Interviewer: Which surface does this nanobody cover on its target, a SEL1-like repeat protein from Escherichia? Both chains are numbered sequentially, without an antibody numbering scheme.

The target is: MFYYEGLGGITVNKYKAIELLRKSATHGDPVAQHNLALIYSVGTKELPLDNKKAYAWFSAAYAHGLDKSVQYKLKMENRLTPEEFEKARILSKEYIEKYKN

The starting nanobody is: QVQLVESGGGLVQAGGSLRLSCAASGSLSSLDVVGWYRQAPGKQRDFLAVISSRGTTYYADSVKGRFTISRDNAKNTAYLQMNSLKVEDTAVYYCAADFVGDLFQLYWGQGTQVTVSS

Backbone model:
Amino acid sequence: MFYYEGLGGITVNKYKAIELLRKSATHGDPVAQHNLALIYSVGTKELPLDNKKAYAWFSAAYAHGLDKSVQYKLKMENRLTPEEFEKARILSKEYIEKYKN
Amino acid sequence: QVQLVESGGGLVQAGGSLRLSCAASGSLSSLDVVGWYRQAPGKQRDFLAVISSRGTTYYADSVKGRFTISRDNAKNTAYLQMNSLKVEDTAVYYCAADFVGDLFQLYWGQGTQVTVSS
């Protein structure tokens, strides 16, 4: 979860929370992969919206055992043009293979 | 208030077929992605099948070839055709769906019981 605290440190706390989530996702945690995909699907100041990466991380979460992620993966598919979908599909294969546990 | 309503459950002999329906009530929006799940007593909820508004489908390996997910967009309804039913398919069956225009607000039905007898 993301938190704001204090003066001057607000953005650092959110970036650190995202980096911890990314670290867990890249080590193959499907819950972390799903949550990272959610952030990419909405976008924040610290992690801008990227529908192709959202699709790919949901795909990885599904492949790595989090079955609910398939519905989110298909929701992302509806946001992609045919060209973007092909790139997202390639990225999905990379994430599934590279970031499995 | 939006509710998903499953129907079509019941008692069936092994080898038989059932068709489940999932319809939205109280919604002005079209169903987007619809999934079917099931939960047997004492077990975790299992994914079965999912269909997008464009007709893209995915199936769990355990039901591939026996179950078919479909939809009728004019009726705002999704279906799960279950053939060659086995005793192991006995469970409460749930649909889960979101709506066009929503951001991942997944609604769940209350479930419909399917009981397969030998």

Designer: It covers a helical face, mainly the target's stretch from D67 to N78, along with L38, S41, F58 and Y62. All structures and outcomes here are computed, with no experiment behind them. Each step mutates the incumbent, the best design so far, and is compared with it.

Interviewer: We begin with S52->K in CDR2 and F99->G in CDR3. What happens?

Designer: The binder's S52 rests against the target's L74, and the backbone of F99 hydrogen-bonds to the target's K75. Computed binding goes down sharply, and no reliable pose emerges. Lysine may be too long for the space, or glycine may loosen CDR3.

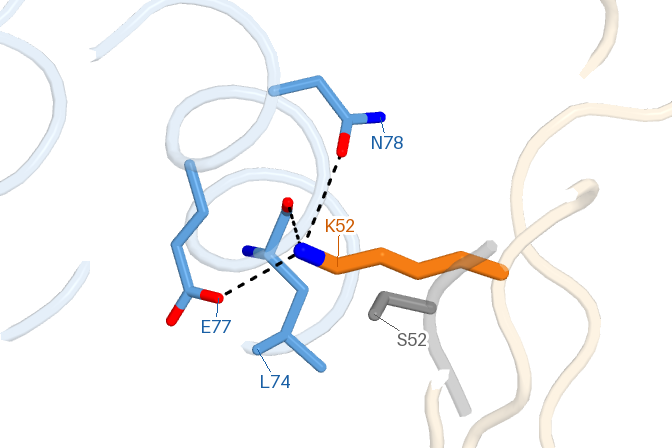
S52->K near target L74, E77 and N78, with the old side chain gray, the new one orange and target residues blue. Throughout, dashed lines are the polar contacts of just the one model drawn; the description keeps to bonds found in a majority of the models.

Interviewer: What about D32->H in CDR1 with R54->M in CDR2?

Designer: D32 forms a salt bridge with target K75 and a hydrogen bond with N78, while R54 lies against target N78 and bonds to its backbone. The pair is predicted to be very harmful, leaving the binder's placement uncertain. Both charges disappear together, so neither mutation can be singled out.

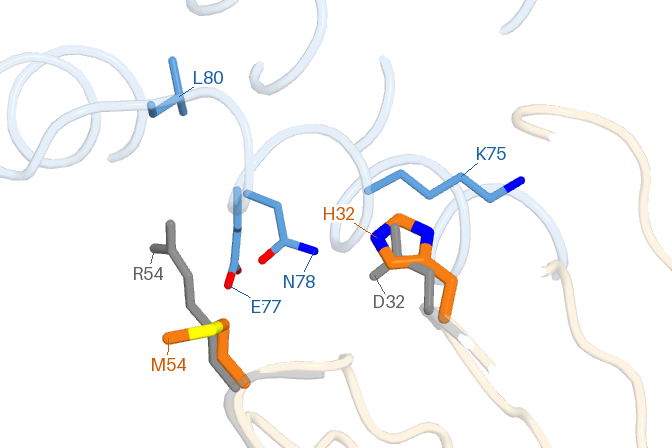
D32->H and R54->M with target K75, E77, N78 and L80.

Interviewer: And R54->Q with A96->S in CDR3?

Designer: R54 has that hold on target N78, and the backbone of A96 bonds to target Q71. Predicted binding is essentially unchanged. Serine keeps the backbone bond, glutamine only grazes N78, and the binder's S53 loses its bond there, while its L106 gains target Y72. The arginine seems dispensable, which casts suspicion on D32->H in the previous step.

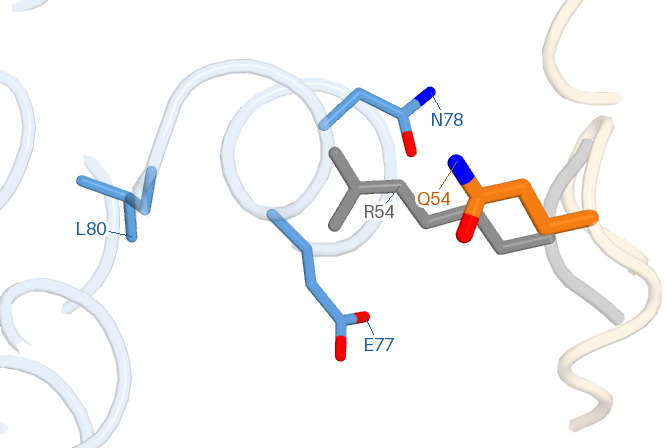
R54->Q beside target E77, N78 and L80.

Interviewer: How do Y58->S in CDR2 and F104->D in CDR3 fare?

Designer: Y58 lies across target V70, K73 and L74, and F104 nestles among target L38, S41, F58, Y72, K75 and M76. The variant ranks worse. Both replacements make only faint contact, and the binder's D102 loses its backbone bond to K75. Small polar side chains probably leave these largely hydrophobic patches uncovered.

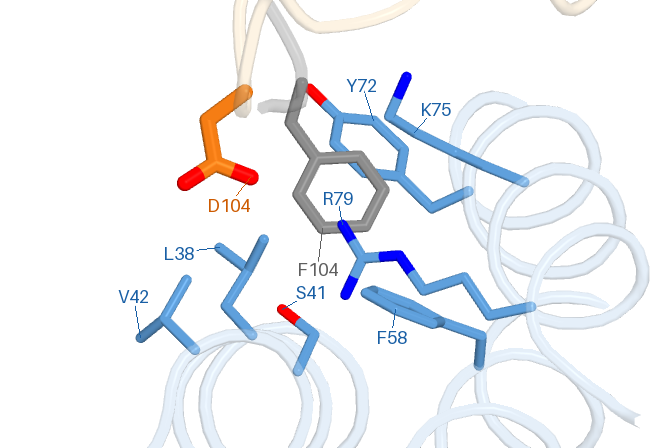
F104->D among target L38, S41, F58, Y72 and K75.

Interviewer: Suppose CDR3 takes L103->F and F104->L.

Designer: L103 just brushes target R79, while F104 occupies its pocket. The swap is predicted to be harmless. L104 hardly reaches target L38 and S41, but F103 settles against S41, V42, M76 and R79. The new ring may compensate for the lost one. The incumbent stays.

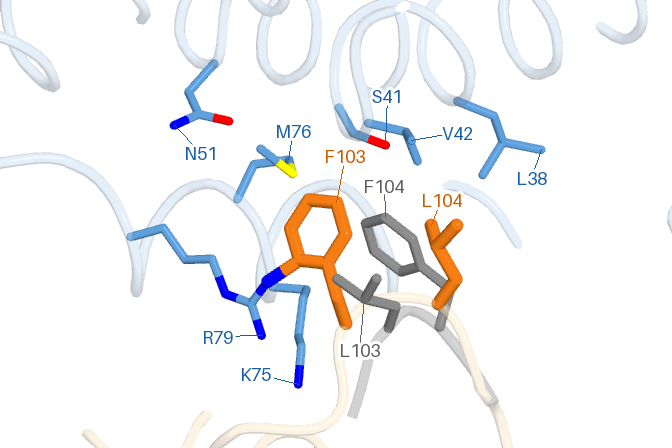
L103->F and F104->L with target L38, S41, V42, M76 and R79.

Interviewer: What comes of G35->V in CDR1 and Y58->W?

Designer: G35 sits at the edge of contact with target Q71, and Y58 covers target V70, K73 and L74. Predicted binding is greatly reduced, with no dependable structure for the complex. Both mutations add bulk, so crowding at either site is plausible.

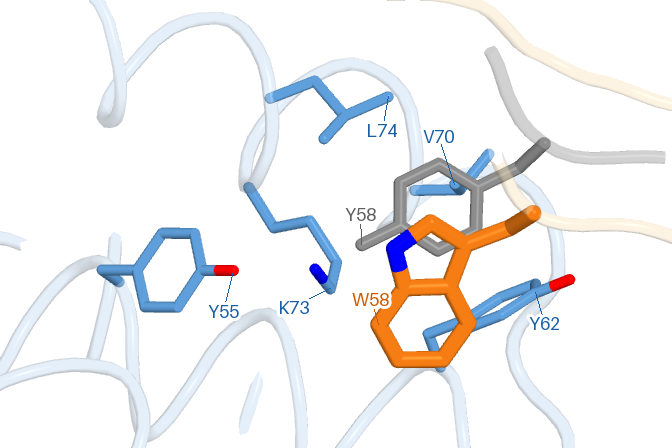
Y58->W near target Y62, V70, K73 and L74.

Interviewer: Next are T56->V in CDR2 and L103->M.

Designer: T56 touches target L74 and hydrogen-bonds to E77, and L103 skims target R79. Computed binding holds about level. Valine has no hydroxyl for E77 and scarcely meets L74. Methionine reaches target F58, K75 and M76, although the binder's F104 gives up F58. The gains and losses may cancel.

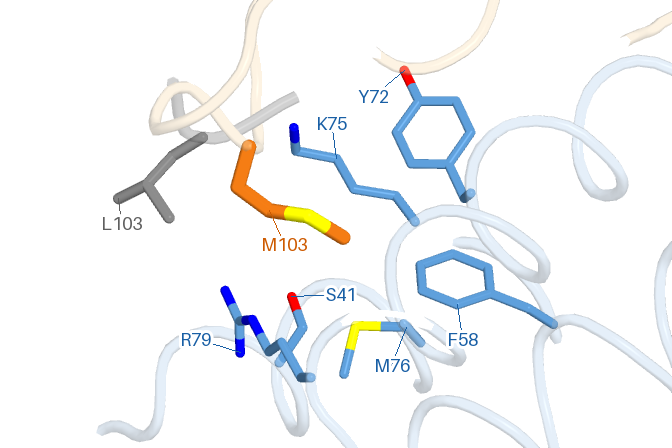
L103->M with target F58, K75, M76 and R79.

Interviewer: What do V50->N and S53->N do in CDR2?

Designer: V50 sits against target V70, Q71 and L74, and S53 hydrogen-bonds to target N78. This ranks far worse, and the prediction cannot place the binder with confidence. A polar amide between valine and leucine is a likely cost, though S53->N may contribute.

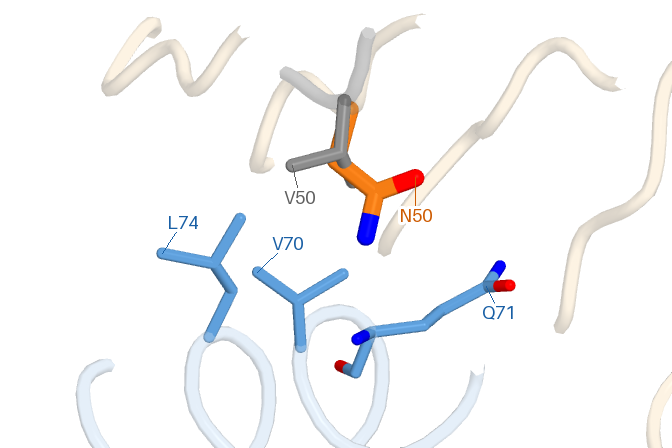
V50->N facing target V70, Q71 and L74.

Interviewer: And R54->S together with D102->G in CDR3?

Designer: R54 bonds to the backbone of target N78, and D102 uses its own backbone to bond to target K75. Computed binding goes down. Both bonds fade to glancing contact, and the binder's T56 and Y58 lose some packing. Since glutamine is tolerated at 54, I suspect the flexible glycine unsettles CDR3.

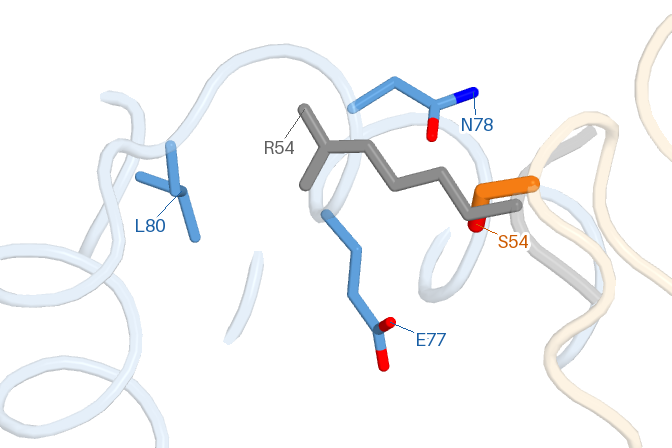
R54->S beside target E77, N78 and L80.

Interviewer: Now V50->N is paired with F104->V.

Designer: V50 covers the patch around target V70 and L74, and F104 fills the pocket by target F58 and M76. The combination is predicted to be severely harmful, and no trustworthy pose results. Two hydrophobic contacts are probably weakened at once. Both steps containing V50->N fare badly, but neither isolates it.

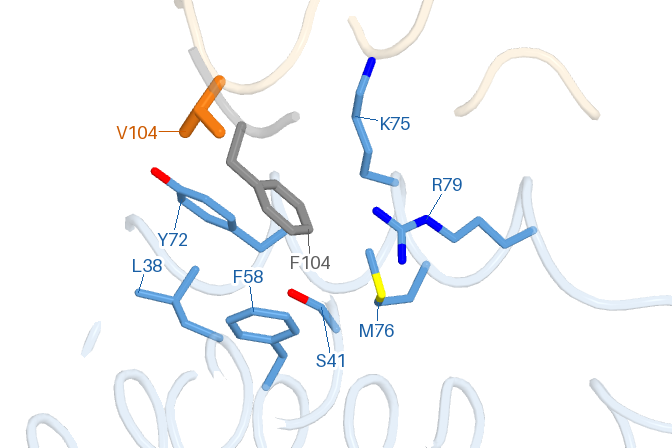
F104->V among target L38, F58, Y72, K75 and M76.

Interviewer: What about V50->M with D102->T?

Designer: V50 contacts target V70, Q71 and L74, and D102 has its backbone bond to target K75. Predicted binding is improved, and this becomes the incumbent. Both replacements keep those contacts. The binder's S52 gains a bond to target E77, and its D98 and L106 take up Q71 as its V33 loses a bond there and framework Y37 lets go. The interface seems to resettle, though either mutation could be responsible.

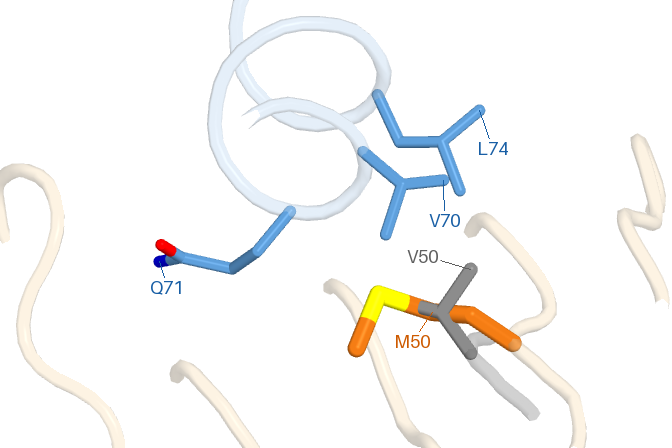
V50->M facing target V70, Q71 and L74.

Interviewer: On that design, how do T56->R and A96->Y fare?

Designer: T56 touches target L74 and bonds to E77, while A96 now has no consistent contact. The variant ranks far worse and has no reliable pose. Two much larger side chains may be more than this arrangement can accommodate.

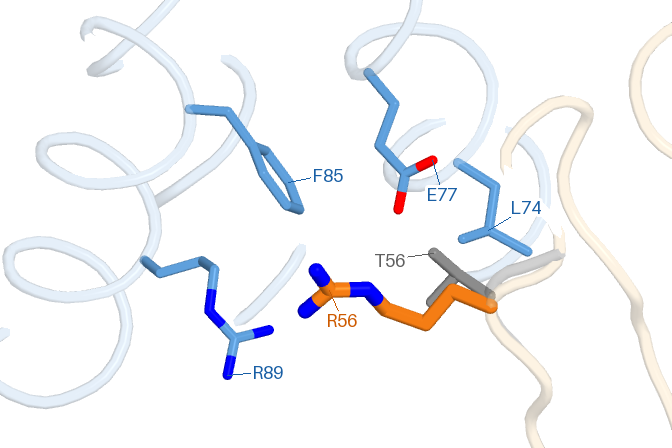
T56->R laid onto the earlier design's pose, near target L74, E77, F85 and R89.

Interviewer: What happens with F104->L and Q105->S in CDR3?

Designer: F104 sits in its pocket, and Q105 grazes target Q71. Computed binding goes down steeply, and the complex is no longer confidently modelled. Leucine at 104 is tolerated alongside F103, but here no neighbouring ring can stand in. That may explain it, although Q105->S and the background also differ.

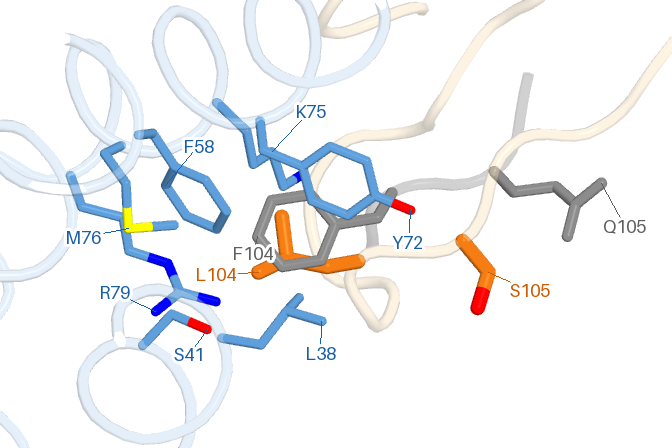
F104->L and Q105->S with target L38, F58, Y72, K75 and M76.

Interviewer: And T102->W with Q105->N?

Designer: The backbone of T102 bonds to target K75, and Q105 is only lightly in touch with target Q71. Predicted binding is reduced. N105 stays marginal, W102 loses the bond, and the binder's F104 slips off target F58. The bulky tryptophan may shift the loop. As with glycine here, a missing K75 bond accompanies the decline.

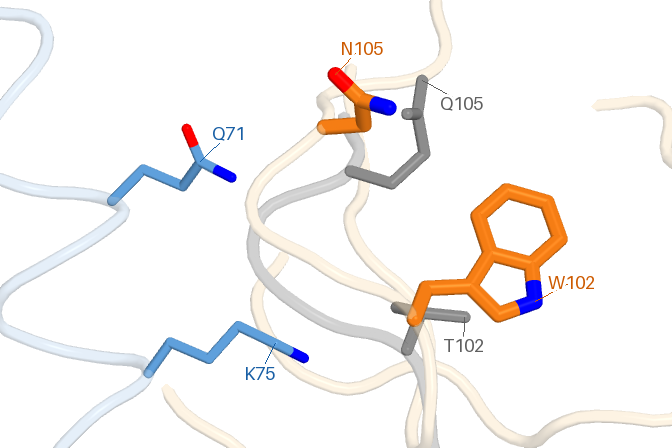
T102->W and Q105->N with target Q71 and K75.

Interviewer: Then come Y58->E and, in CDR3, L106->F.

Designer: Y58 now lies on target Y62, V70, K73 and L74 and hydrogen-bonds to K73, while L106 touches target Q71. The pair is predicted to be helpful, and both mutations carry forward. E58 forms a salt bridge with K73 and, unlike serine, still packs against Y62, V70 and L74. F106 spans Q71 and Y72, though the binder's D98 loses its Q71 bond. Charge pairing and the wider ring could each contribute.

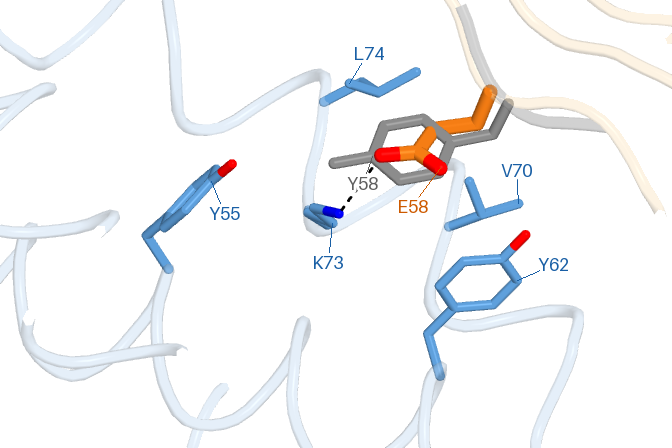
Y58->E near target Y62, V70, K73 and L74.

Interviewer: T56->R and A96->Y return on this incumbent. What is the result?

Designer: T56 rests on target L74 and E77 and bonds to E77, and A96 only brushes target Q71. The variant ranks worse, though this time a pose is resolved. R56 forms a salt bridge with E77 and reaches F85, while Y96 packs against Q71 and bonds to it. However, the binder's S52 loses both L74 and E77. Arginine may displace that neighbour, at a cost its salt bridge does not repay.

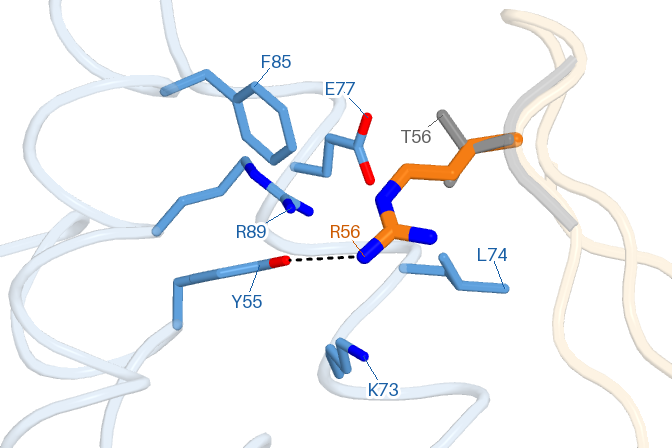
T56->R with target L74, E77 and F85.

Interviewer: What about V33->I in CDR1 with L103->Q?

Designer: V33 lies against target L74 and K75, and L103 now against target R79. Predicted binding is about unchanged. I33 touches Q71 and L74, and Q103 hydrogen-bonds to R79, while the binder's F104 loses M76 and its F106 loses Y72. It looks like an even trade, so the incumbent stands.

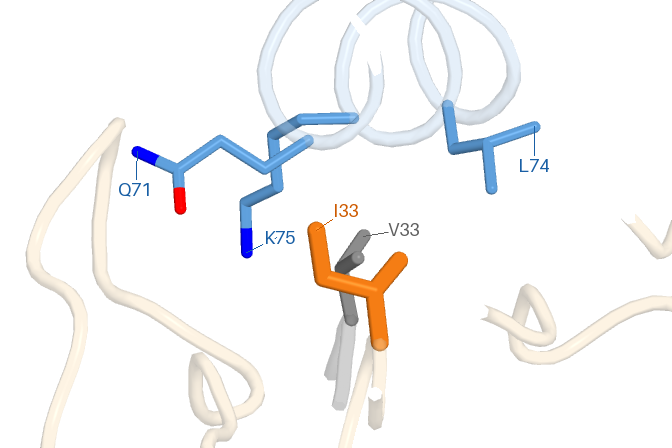
V33->I beside target Q71, L74 and K75.

Interviewer: How does M50->V do with A96->Y?

Designer: M50 contacts target V70, Q71 and L74, and A96 hardly meets Q71. Computed binding goes up, giving a new incumbent. V50 keeps V70 and L74, Y96 takes over Q71 with packing and a hydrogen bond, and the binder's L103 gains K75. Valine may leave room for the tyrosine. The earlier A96->Y variants carry both M50 and R56, so either could account for their decline.

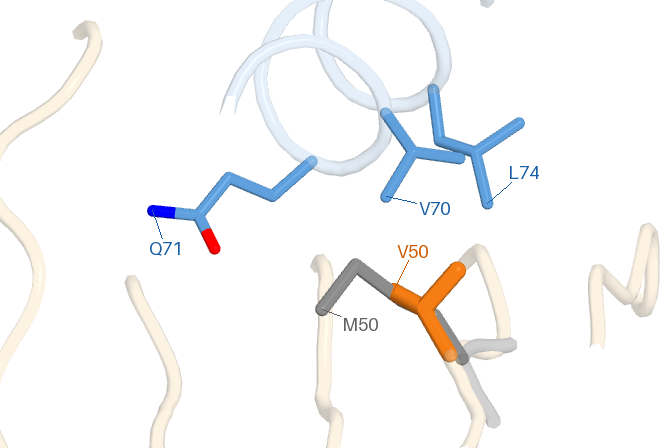
M50->V facing target V70, Q71 and L74.

Interviewer: And S53->G with D98->N in CDR3?

Designer: S53 bonds to target N78, and D98 makes a salt bridge with target K75. The pair is predicted to be harmless, and the incumbent stays. G53 has no lasting contact, and N98 still lies against K75 without the charge. The binder's D32 may supply enough negative charge there.

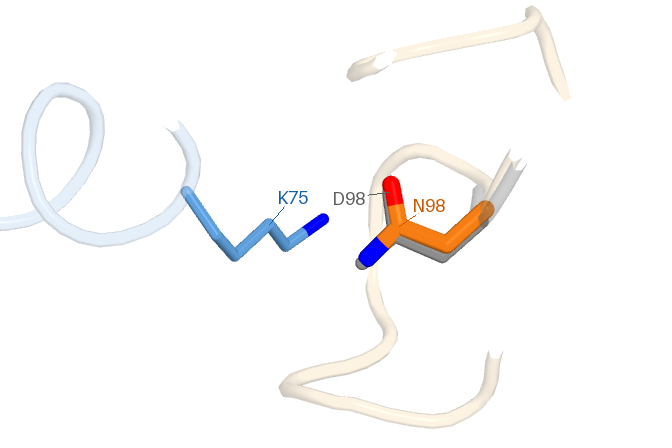
D98->N beside target K75.

Interviewer: Which design comes out best overall?

Designer: The one carrying Y58->E, A96->Y, D102->T and L106->F, with valine restored at 50. It ranks far better than the start, and its interface is predicted with confidence.

Its sequence is: QVQLVESGGGLVQAGGSLRLSCAASGSLSSLDVVGWYRQAPGKQRDFLAVISSRGTTEYADSVKGRFTISRDNAKNTAYLQMNSLKVEDTAVYYCYADFVGTLFQFYWGQGTQVTVSS

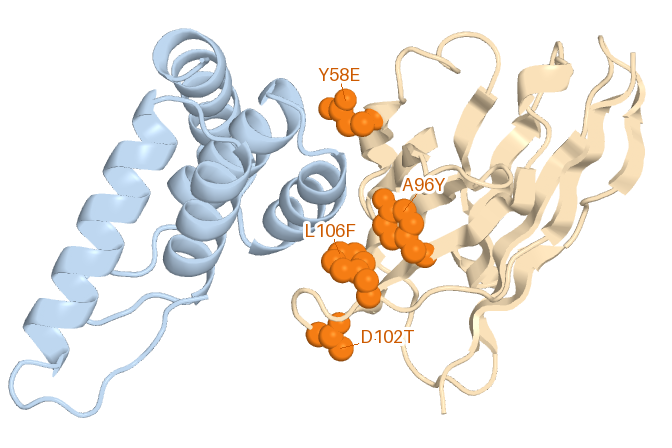
The final complex, with the target pale blue, the binder pale orange and side chains that differ from the start as orange spheres.

Interviewer: So what does this target want from a binder?

Designer: The predictions favor an aromatic ring at binder position 104, in the pocket lined by target L38, F58, Y72 and M76, and a hydrophobic residue at 50 against target V70 and L74. They favor surrounding target K75 with the binder's acidic D32 and backbone bonds from 99 and 102, where threonine fits. Glutamate at 58 suits target K73, tyrosine at 96 suits Q71 when 50 is valine, and phenylalanine at 106 covers Q71 and Y72. Small hydroxyl side chains at 52 and 56 suit target E77.

Binder positions 53, 54, 98 and 103 tolerate some change. The predictions argue against asparagine at 50, long basic residues at 52 or 56, glycine or tryptophan at 102, and shrinking 104 without a ring beside it. Because the mutations all come in pairs, each single-position preference remains an inference.